Side-chain substitutions in a minibinder for an AP2/ERF domain-containing protein

The target is an AP2/ERF domain-containing protein, modelled with this sequence: MNPHHEEWYCPGKVIIVKDKMQECQYKLSEPYGKNFDNEFKPYYSPKQMLKMGVFEGKYLNDCVNEFPIEWYDESKDKRSLVADPKLNYFGVKSRQSLTTWKKNGWIPVCKGDYDIRGWFQWYCRYYIGRRGPSDQIQIKRWKAFKRHRGQIDASIKKLPINKKPKTIKELKNHRPKQRQALLQWSHFCL

The starting design is a 65-residue minibinder: MSDNEPLSERAVRNVEYVVLVAHGEHPDEGDLRNARFILLRFSRPRQRRLARKYAPKVAAYRAAR

The two are predicted to dock like this:
């Protein structure tokens, strides 16, 4: 069975999930990449995040039939069969344990939708057009990550003007762990 | 084999199996299909490096059968 192209994902489609972690299905009710909740303004699409380098290159390797083939084709240089922190955009370790996610309530146990792999799997499904009961919880978690942007901005403000990072190379060397986290939650990370 | 020669289907399947097993997984056919899909998108030089890296493990798995 081949994955579908991006154009296939439209309202009315039923996505059948059958993998080692879950067996479920859901219906797409909104157009691809459109009609987001007014409180949810992600900065990067899932495809953009994958192309930049997230989750040490391993996320979604076991979901190849669920999401658009372009997400895999266009991220091939940032993908690995095993976790590799060097593939991350900022070159740092980025994976959160399931224990950390359970502590922070990042793995939802909502009726009618199960994003068992975490927030990014929810975001991928939301982006292609799924809407469901866990959306408000997941958007609230997304909002909470905005504090890391404020901390980066405050850190830059304290630097002398000639020491403020300006180029991409300089930004990649300023607070890379926080910046990688912002990227992985689809917040502006530069 | 030359750097420009494509991996055979058998060589790709053997590399994906050994990589999955070597990293603590016991793959079924679905796991191998997923790993092959990912592997075939890598550059040919990267595919060849992986094949060379795991060649001894492929030989060991063949001998254990």
């Amino acid at each position: 069975m081949n994955p579908h192209h991006e154009e296939w994902y439209c309202p009315g489609k039923v996505i059948i999930v059958k993998d080692k972690m879950q067996e479920c299905q859901y219906k797409l009710s909104e157009p691809y990449g459109k009609n987001f909740d007014n409180e949810f303004k992600p900065y990067y699409s899932p495809k953009q995040m994958l192309k930049m380098g997230v989750f040490e290159g391993k996320y979604l390797n076991d979901c190849v039939n669920e999401f658009p083939i372009e997400w895999y084709d266009e991220s091939k240089d940032k993908r690995s069969l095993v976790a590799d922190p060097k593939l991350n955009y900022f070159g740092v370790k980025s994976r959160q344990s399931l224990t950390t996610w359970k502590k922070n309530g990042w793995i939802p146990v909502c009726k009618g939708d199960y994003d068992i792999r975490g927030w990014f799997q929810w975001y991928c499904r939301y982006y292609i057009g799924r809407r469901g009961p866990s959306d408000q919880i997941q958007i609230k978690r997304w909002k909470a990550f905005k504090r890391h942007r404020g901390q980066i901005d405050a850190s830059i403000k304290k630097l002398p003007i000639n020491k403020k990072p300006k180029t991409i190379k300089e930004l990649k060397n300023h607070r890379p762990k926080q910046r990688q986290a912002l990227l992985q939650w689809s917040h502006f990370c530069l | 084999m030359s750097d420009n020669e494509p991996l055979s289907e058998r060589a790709v399947r053997n590399v994906e199996y050994v990589v999955l097993v070597a990293h603590g997984e016991h793959p079924d056919e679905g796991d191998l299909r997923n790993a092959r899909f990912i592997l075939l998108r890598f550059s040919r030089p990267r595919q060849r490096r992986l094949a060379r890296k795991y060649a001894p493990k492929v030989a060991a798995y063949r001998a254990a059968r």

Nothing here is measured in a laboratory: every structure and every outcome is a computed prediction.

What happens when the binder's His23, in helix 1, changes to Phe and its Arg46, in helix 3, changes to Val? The variant ranks far worse than the starting design. At the start, His23 rests against the target's Val82, and Arg46 hydrogen-bonds to the backbone of the target's Arg79. Valine's side chain cannot make such a bond, which may matter, but the variant has no reliable predicted placement and neither substitution can be blamed alone.

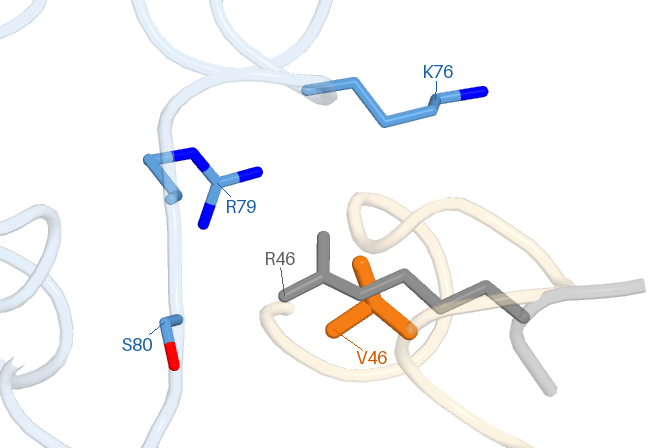
Arg46 to Val, with the old side chain in gray, the new one in orange, and the target's Lys76, Arg79 and Ser80 in blue. Here and below, any dashes link polar atoms that lie close in one sampled model; a bond that most other predictions lack is treated as absent in the text.

How does the binder fare with Phe42 to Trp, in the loop after helix 2? It ranks worse. Phe42 lies against the target's Arg79. Tryptophan keeps that contact, reaches the target's Ser80 and hydrogen-bonds to the backbone of its Lys76, while the binder's Asp28 gains a salt bridge to the target's Lys20. These gains do not explain the drop, and they show that added contacts need not improve a design.

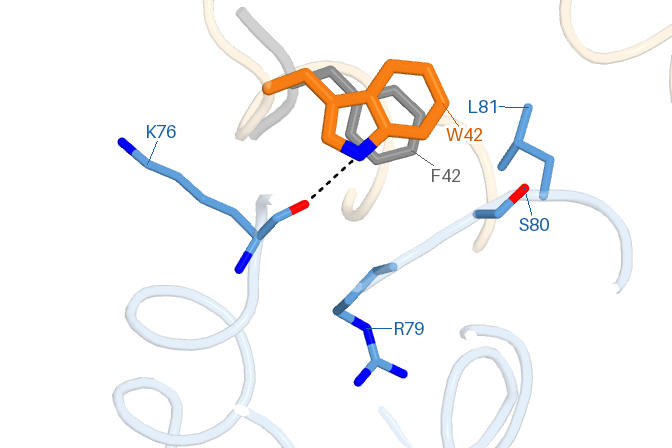
Phe42 to Trp beside the target's Lys76, Arg79, Ser80 and Leu81.

What about Glu25 to Asp, in the binder's loop after helix 1, together with Phe37 to Leu in helix 2? This pair ranks far worse. Glu25 forms a salt bridge with the target's Lys58, and Phe37 sits among the target's Pro3, Val64 and Tyr72. Aspartate keeps the charge with less reach, and leucine stays hydrophobic without the broad ring. Either might fall short of its partners, though the predicted complex is too uncertain to tell.

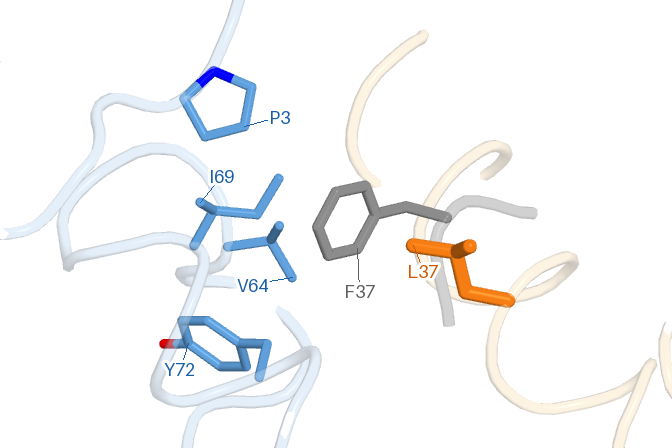
Phe37 to Leu among the target's Pro3, Val64, Ile69 and Tyr72.

Where does the binder land with His23 to Asn and, in helix 2, Asp31 to Tyr? It ranks far worse, with no dependable arrangement on the target. Asp31 lies against the target's Lys20 and pairs with its positive charge, which neutral tyrosine cannot do. Asparagine, meanwhile, removes the ring that meets the target's Val82. Either loss, or both, could be responsible.

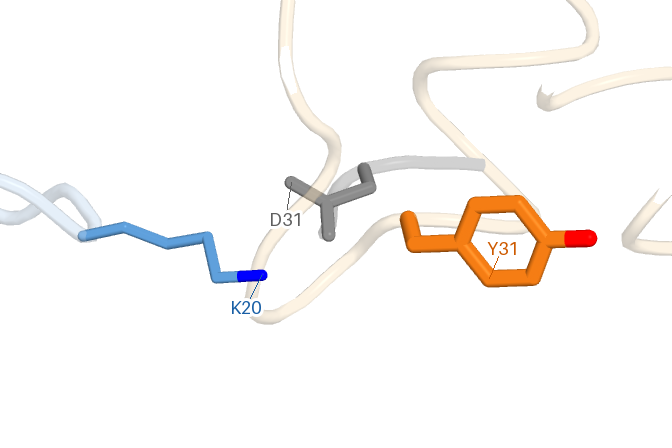
Asp31 to Tyr near the target's Lys20, with the variant overlaid on the earlier design's pose.

What comes of Ala35 to Val and Arg41 to Lys, both in the binder's helix 2? The result ranks far worse. Ala35 only grazes the target's Leu81, while Arg41 forms a salt bridge with the target's Asp73. Branched valine is bulkier than alanine and less suited to a helix, and lysine keeps the charge but lacks arginine's flat, hydrogen-bonding guanidinium group. These remain possible reasons, since the variant cannot be placed with confidence.

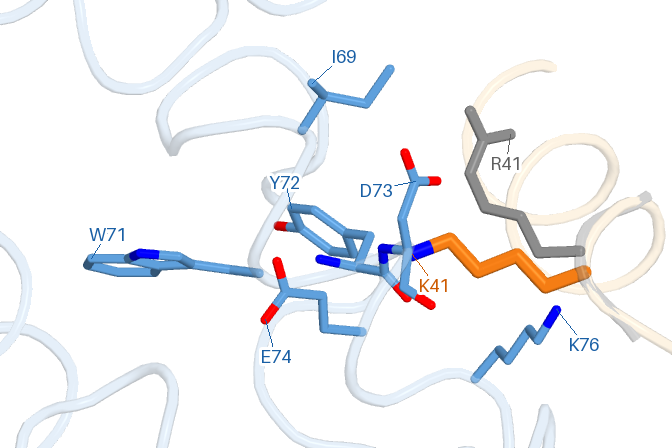
Arg41 to Lys, overlaid on the earlier pose, near the target's Ile69, Tyr72, Asp73 and Lys76.

Does Arg33 to Asp, a charge reversal in the binder's helix 2, make a difference? It ranks far worse, so the starting design remains the running best. Arg33 has no consistent partner on the target, and the variant yields no trustworthy complex. The contacts offer no explanation.

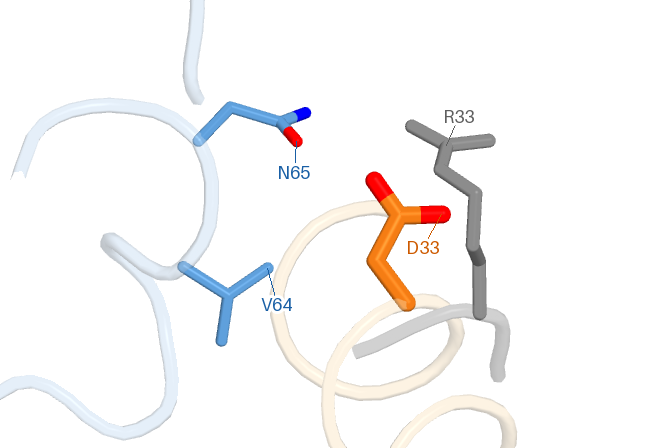
Arg33 to Asp, overlaid on the earlier pose, with the target's Val64 and Asn65.

What if the binder takes Val19 to Met in helix 1 and Leu39 to Phe in helix 2? This variant ranks better and becomes the running best, so both substitutions carry forward. Both original residues press against the target's Leu81. Afterwards Met19 still does, while Phe39 only brushes it. Long, flexible methionine may fit around that leucine more comfortably, or phenylalanine may help the binder's own packing, but their contributions cannot be separated.

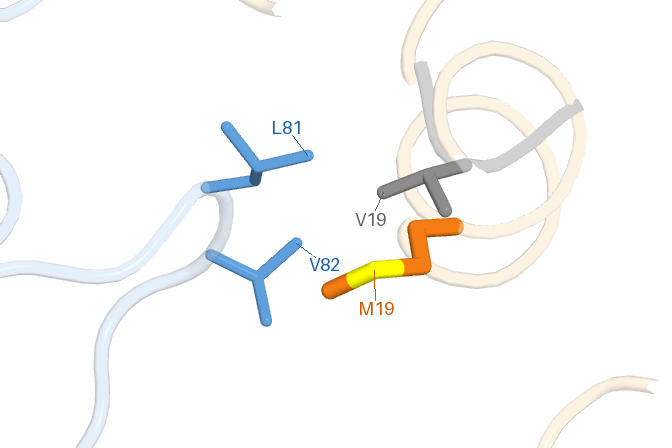
Val19 to Met beside the target's Leu81 and Val82.

How does this new running best respond to Arg41 to Trp? It ranks far worse, and the binder's position on the target becomes uncertain. The large neutral ring cannot reproduce arginine's salt bridge to the target's Asp73. With only one residue changed, the cost belongs to position 41, plausibly through lost charge pairing or added bulk.

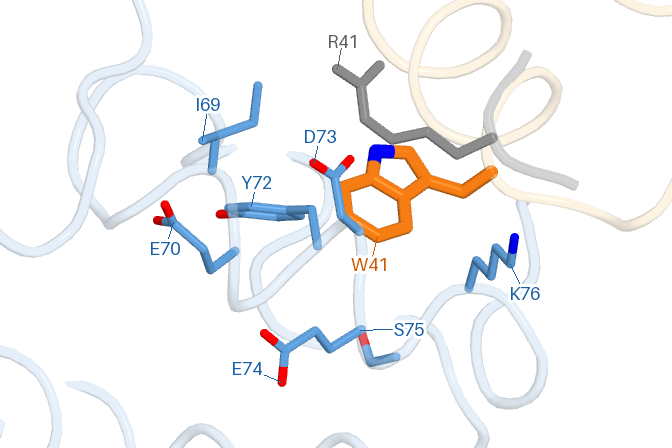
Arg41 to Trp, overlaid on the earlier pose, near the target's Ile69, Glu70, Tyr72 and Asp73.

And what of a smaller ring, Arg41 to Phe? It too ranks far worse than the running best, again without a reliable placement. Neither aromatic residue offers the target's Asp73 a positive partner, which suggests that losing arginine matters more than ring size. The earlier lysine variant hints that charge alone may be insufficient, although it also changes the binder's Ala35.

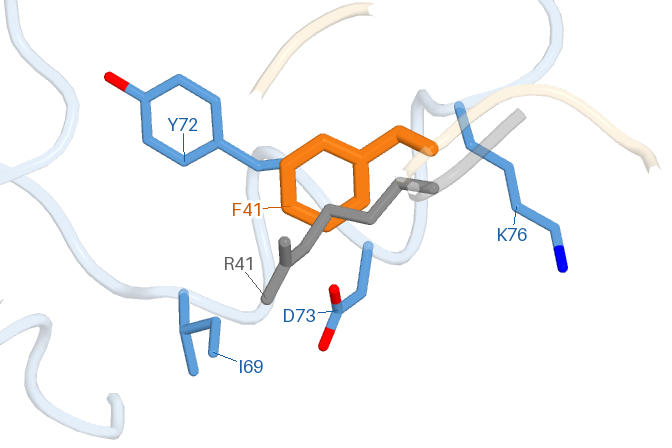
Arg41 to Phe, overlaid on the earlier pose, near the target's Ile69, Tyr72, Asp73 and Lys76.

What does His23 to Tyr do on its own in the binder's helix 1? The variant ranks worse. Tyrosine preserves histidine's contact with the target's Val82 and extends to the target's Lys58, while the binder's Arg41 gains a contact with the target's Ile69. Nothing in these contacts accounts for the decline. One possibility, consistent with the Phe and Asn variants, is that this site prefers a compact polar ring.

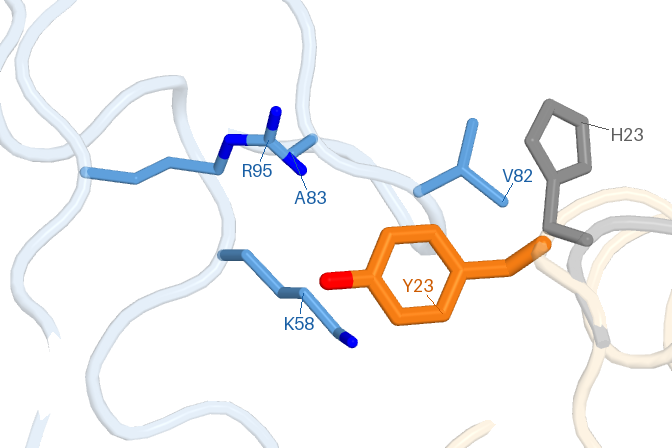
His23 to Tyr with the target's Lys58, Val82, Ala83 and Arg95.

What is the effect of Glu16 to Asp, further back along the same helix? It ranks worse than the running best. Glu16 lies against the target's Leu81, whereas the shorter aspartate makes no lasting contact with the target. The lost contact need not be the cause: aspartate also holds its negative charge nearer the backbone and is generally less favorable in a helix.

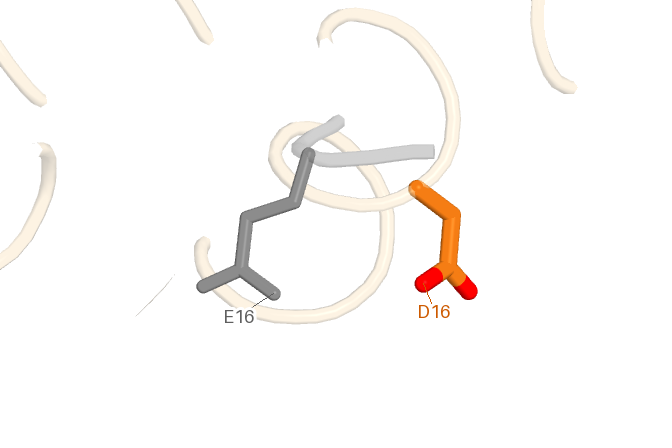
Glu16 to Asp, with the old binder overlaid on the new pose and no target residue near enough to draw.

How do Asn34 to Val and Phe37 to Trp, a turn apart on the binder's helix 2, work together? They rank worse. Asn34 lightly touches the target's Asn61, Asp62 and Val64, whereas valine settles against the target's Met1. Trp37 keeps the target's Val64 and Tyr72 as neighbors but exchanges Pro3 for Met1 and Ile69. The binder's Ile38 also loses its contact with Tyr72, so the new side chains may shift how the helix seats on this hydrophobic patch.

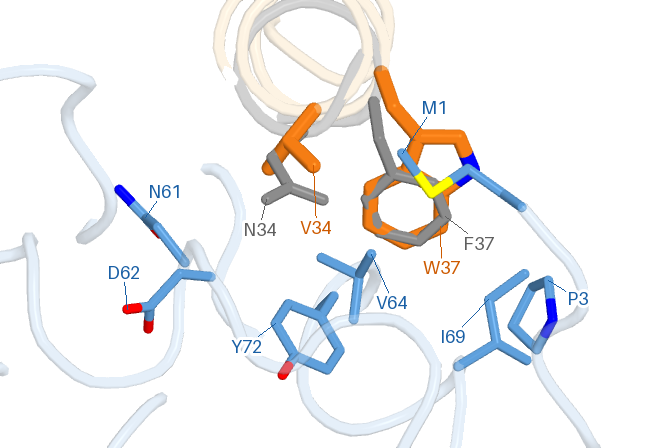
Asn34 to Val and Phe37 to Trp with the target's Met1, Pro3, Asp62, Val64, Ile69 and Tyr72.

What if those positions instead take Asn34 to Asp and Phe37 to Leu? The variant ranks far worse, and the prediction settles on no convincing complex. Aspartate would put a negative charge near the target's Asp62, and leucine removes the ring from the target's Pro3, Val64 and Tyr72. Both variants containing Leu37 rank far worse, which is suggestive, but each carries a second substitution.

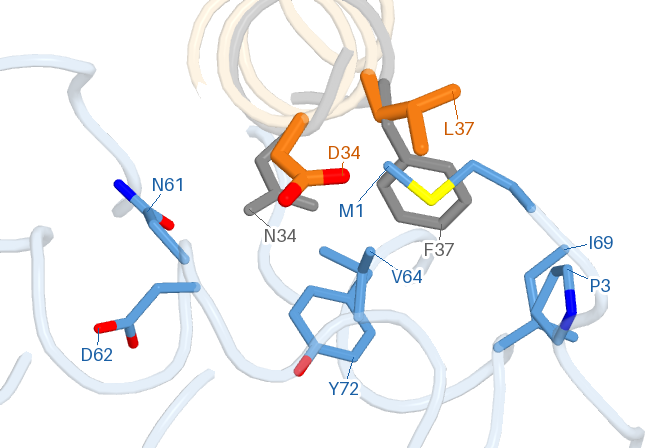
Asn34 to Asp and Phe37 to Leu, overlaid on the earlier pose, with the target's Pro3, Asn61, Asp62, Val64 and Tyr72.

What does Arg33 to Asp do now that the binder carries Met19 and Phe39? It ranks better and joins the running best. Arg33 still has no regular target contact, and Asp33 merely skims the target's Met1, which hardly explains the gain. The same substitution ranks far worse in the starting design, so its predicted effect depends on the rest of the binder.

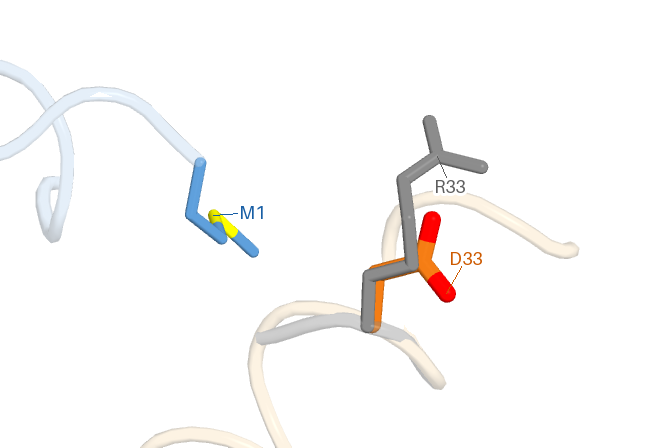
Arg33 to Asp beside the target's Met1.

With Asp33 in place, where does Glu16 to Ser leave the binder? It ranks better, and Ser16 is kept in the running best. Glutamate lies against the target's Leu81, while serine only just reaches it, and the binder's Leu20, a turn along helix 1, now packs against that leucine. A small uncharged residue may let this hydrophobic contact form. That reading also fits Asp16, which is shorter than glutamate but still charged.

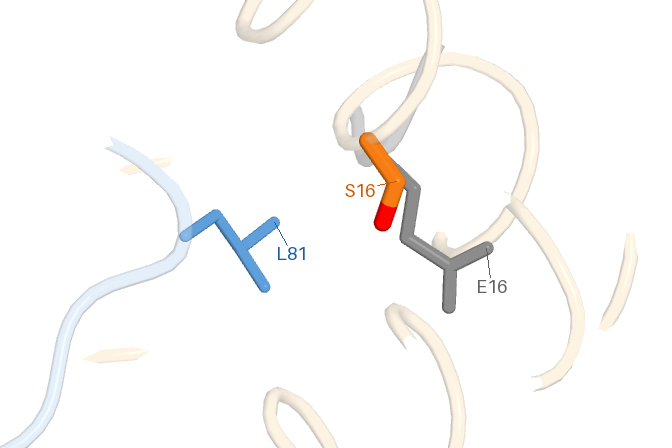
Glu16 to Ser beside the target's Leu81.

What follows from Asp31 to Glu and Asn34 to Asp in the binder's helix 2? The pair ranks far worse and is not kept. Glu31 retains the salt bridge to the target's Lys20 and adds packing against it. Asp34 presses on the target's Met1, Asp62 and Val64, which asparagine only brushes. The binder's Ile38 gains contact with Val64, but its Leu20 loses the target's Leu81. Repulsion between Asp34 and the target's Asp62 is a reasonable inference and fits the other Asp34 variant, though neither isolates it.

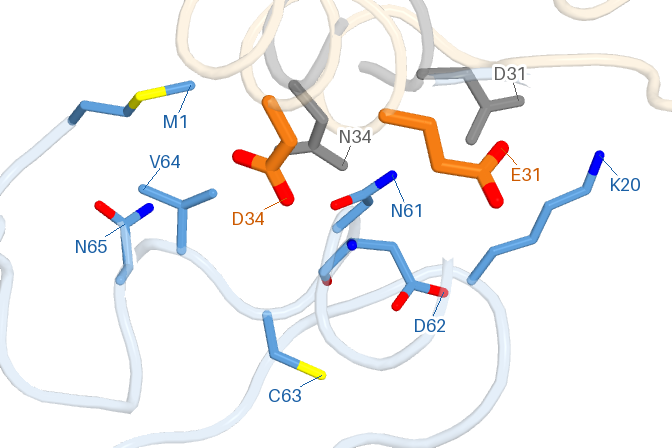
Asp31 to Glu and Asn34 to Asp with the target's Met1, Lys20, Asn61, Asp62 and Val64.

The best design overall carries Glu16 to Ser, Val19 to Met, Arg33 to Asp and Leu39 to Phe. It ranks far better than the start, and its interface is predicted with confidence.

Its sequence is: MSDNEPLSERAVRNVSYVMLVAHGEHPDEGDLDNARFIFLRFSRPRQRRLARKYAPKVAAYRAAR

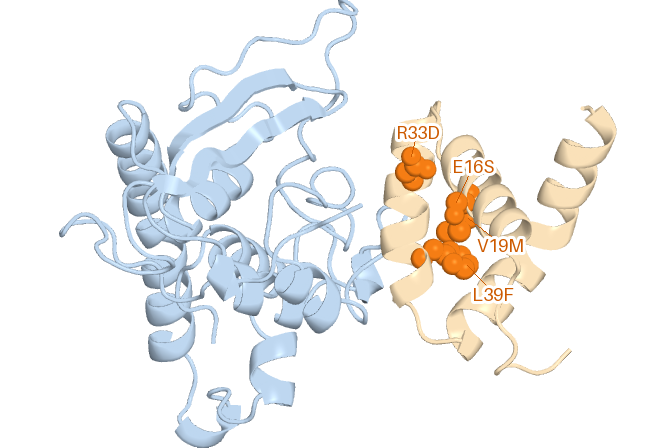
The whole final complex, with the target in pale blue, the binder in pale orange and the side chains that differ from the start as orange spheres.

What, then, does this target want from a binder? The predictions favor hydrophobic cover for two patches. The target's Leu81 is surrounded by the binder's Met19, Leu20, Ala35 and Ile38, with small, neutral Ser16 alongside and His23 on the target's adjacent Val82. Met19 is favored as a pair with Phe39. The second patch, the target's Met1, Pro3, Val64 and Tyr72, takes the ring of Phe37. Ile38 links the two patches, and Phe42 rests on the target's Arg79 and Ser80.

Around these patches, the predictions favor complementary charges: the binder's Glu25 opposite Lys58, Asp31 opposite Lys20 and, with the most direct support, Arg41 opposite Asp73. The binder's Arg46 adds hydrogen bonds to the target's backbone at Lys76 and Arg79. Aspartate at position 33 is favored with Met19 and Phe39 present, but not in the starting design.

The predictions disfavor aromatic replacements for the binder's Arg41, larger rings at positions 23 and 42, and aspartate at 16. With less certainty, because the evidence comes from paired substitutions, they also argue for keeping phenylalanine at 37 and avoiding a negative charge at 34, beside the target's Asp62.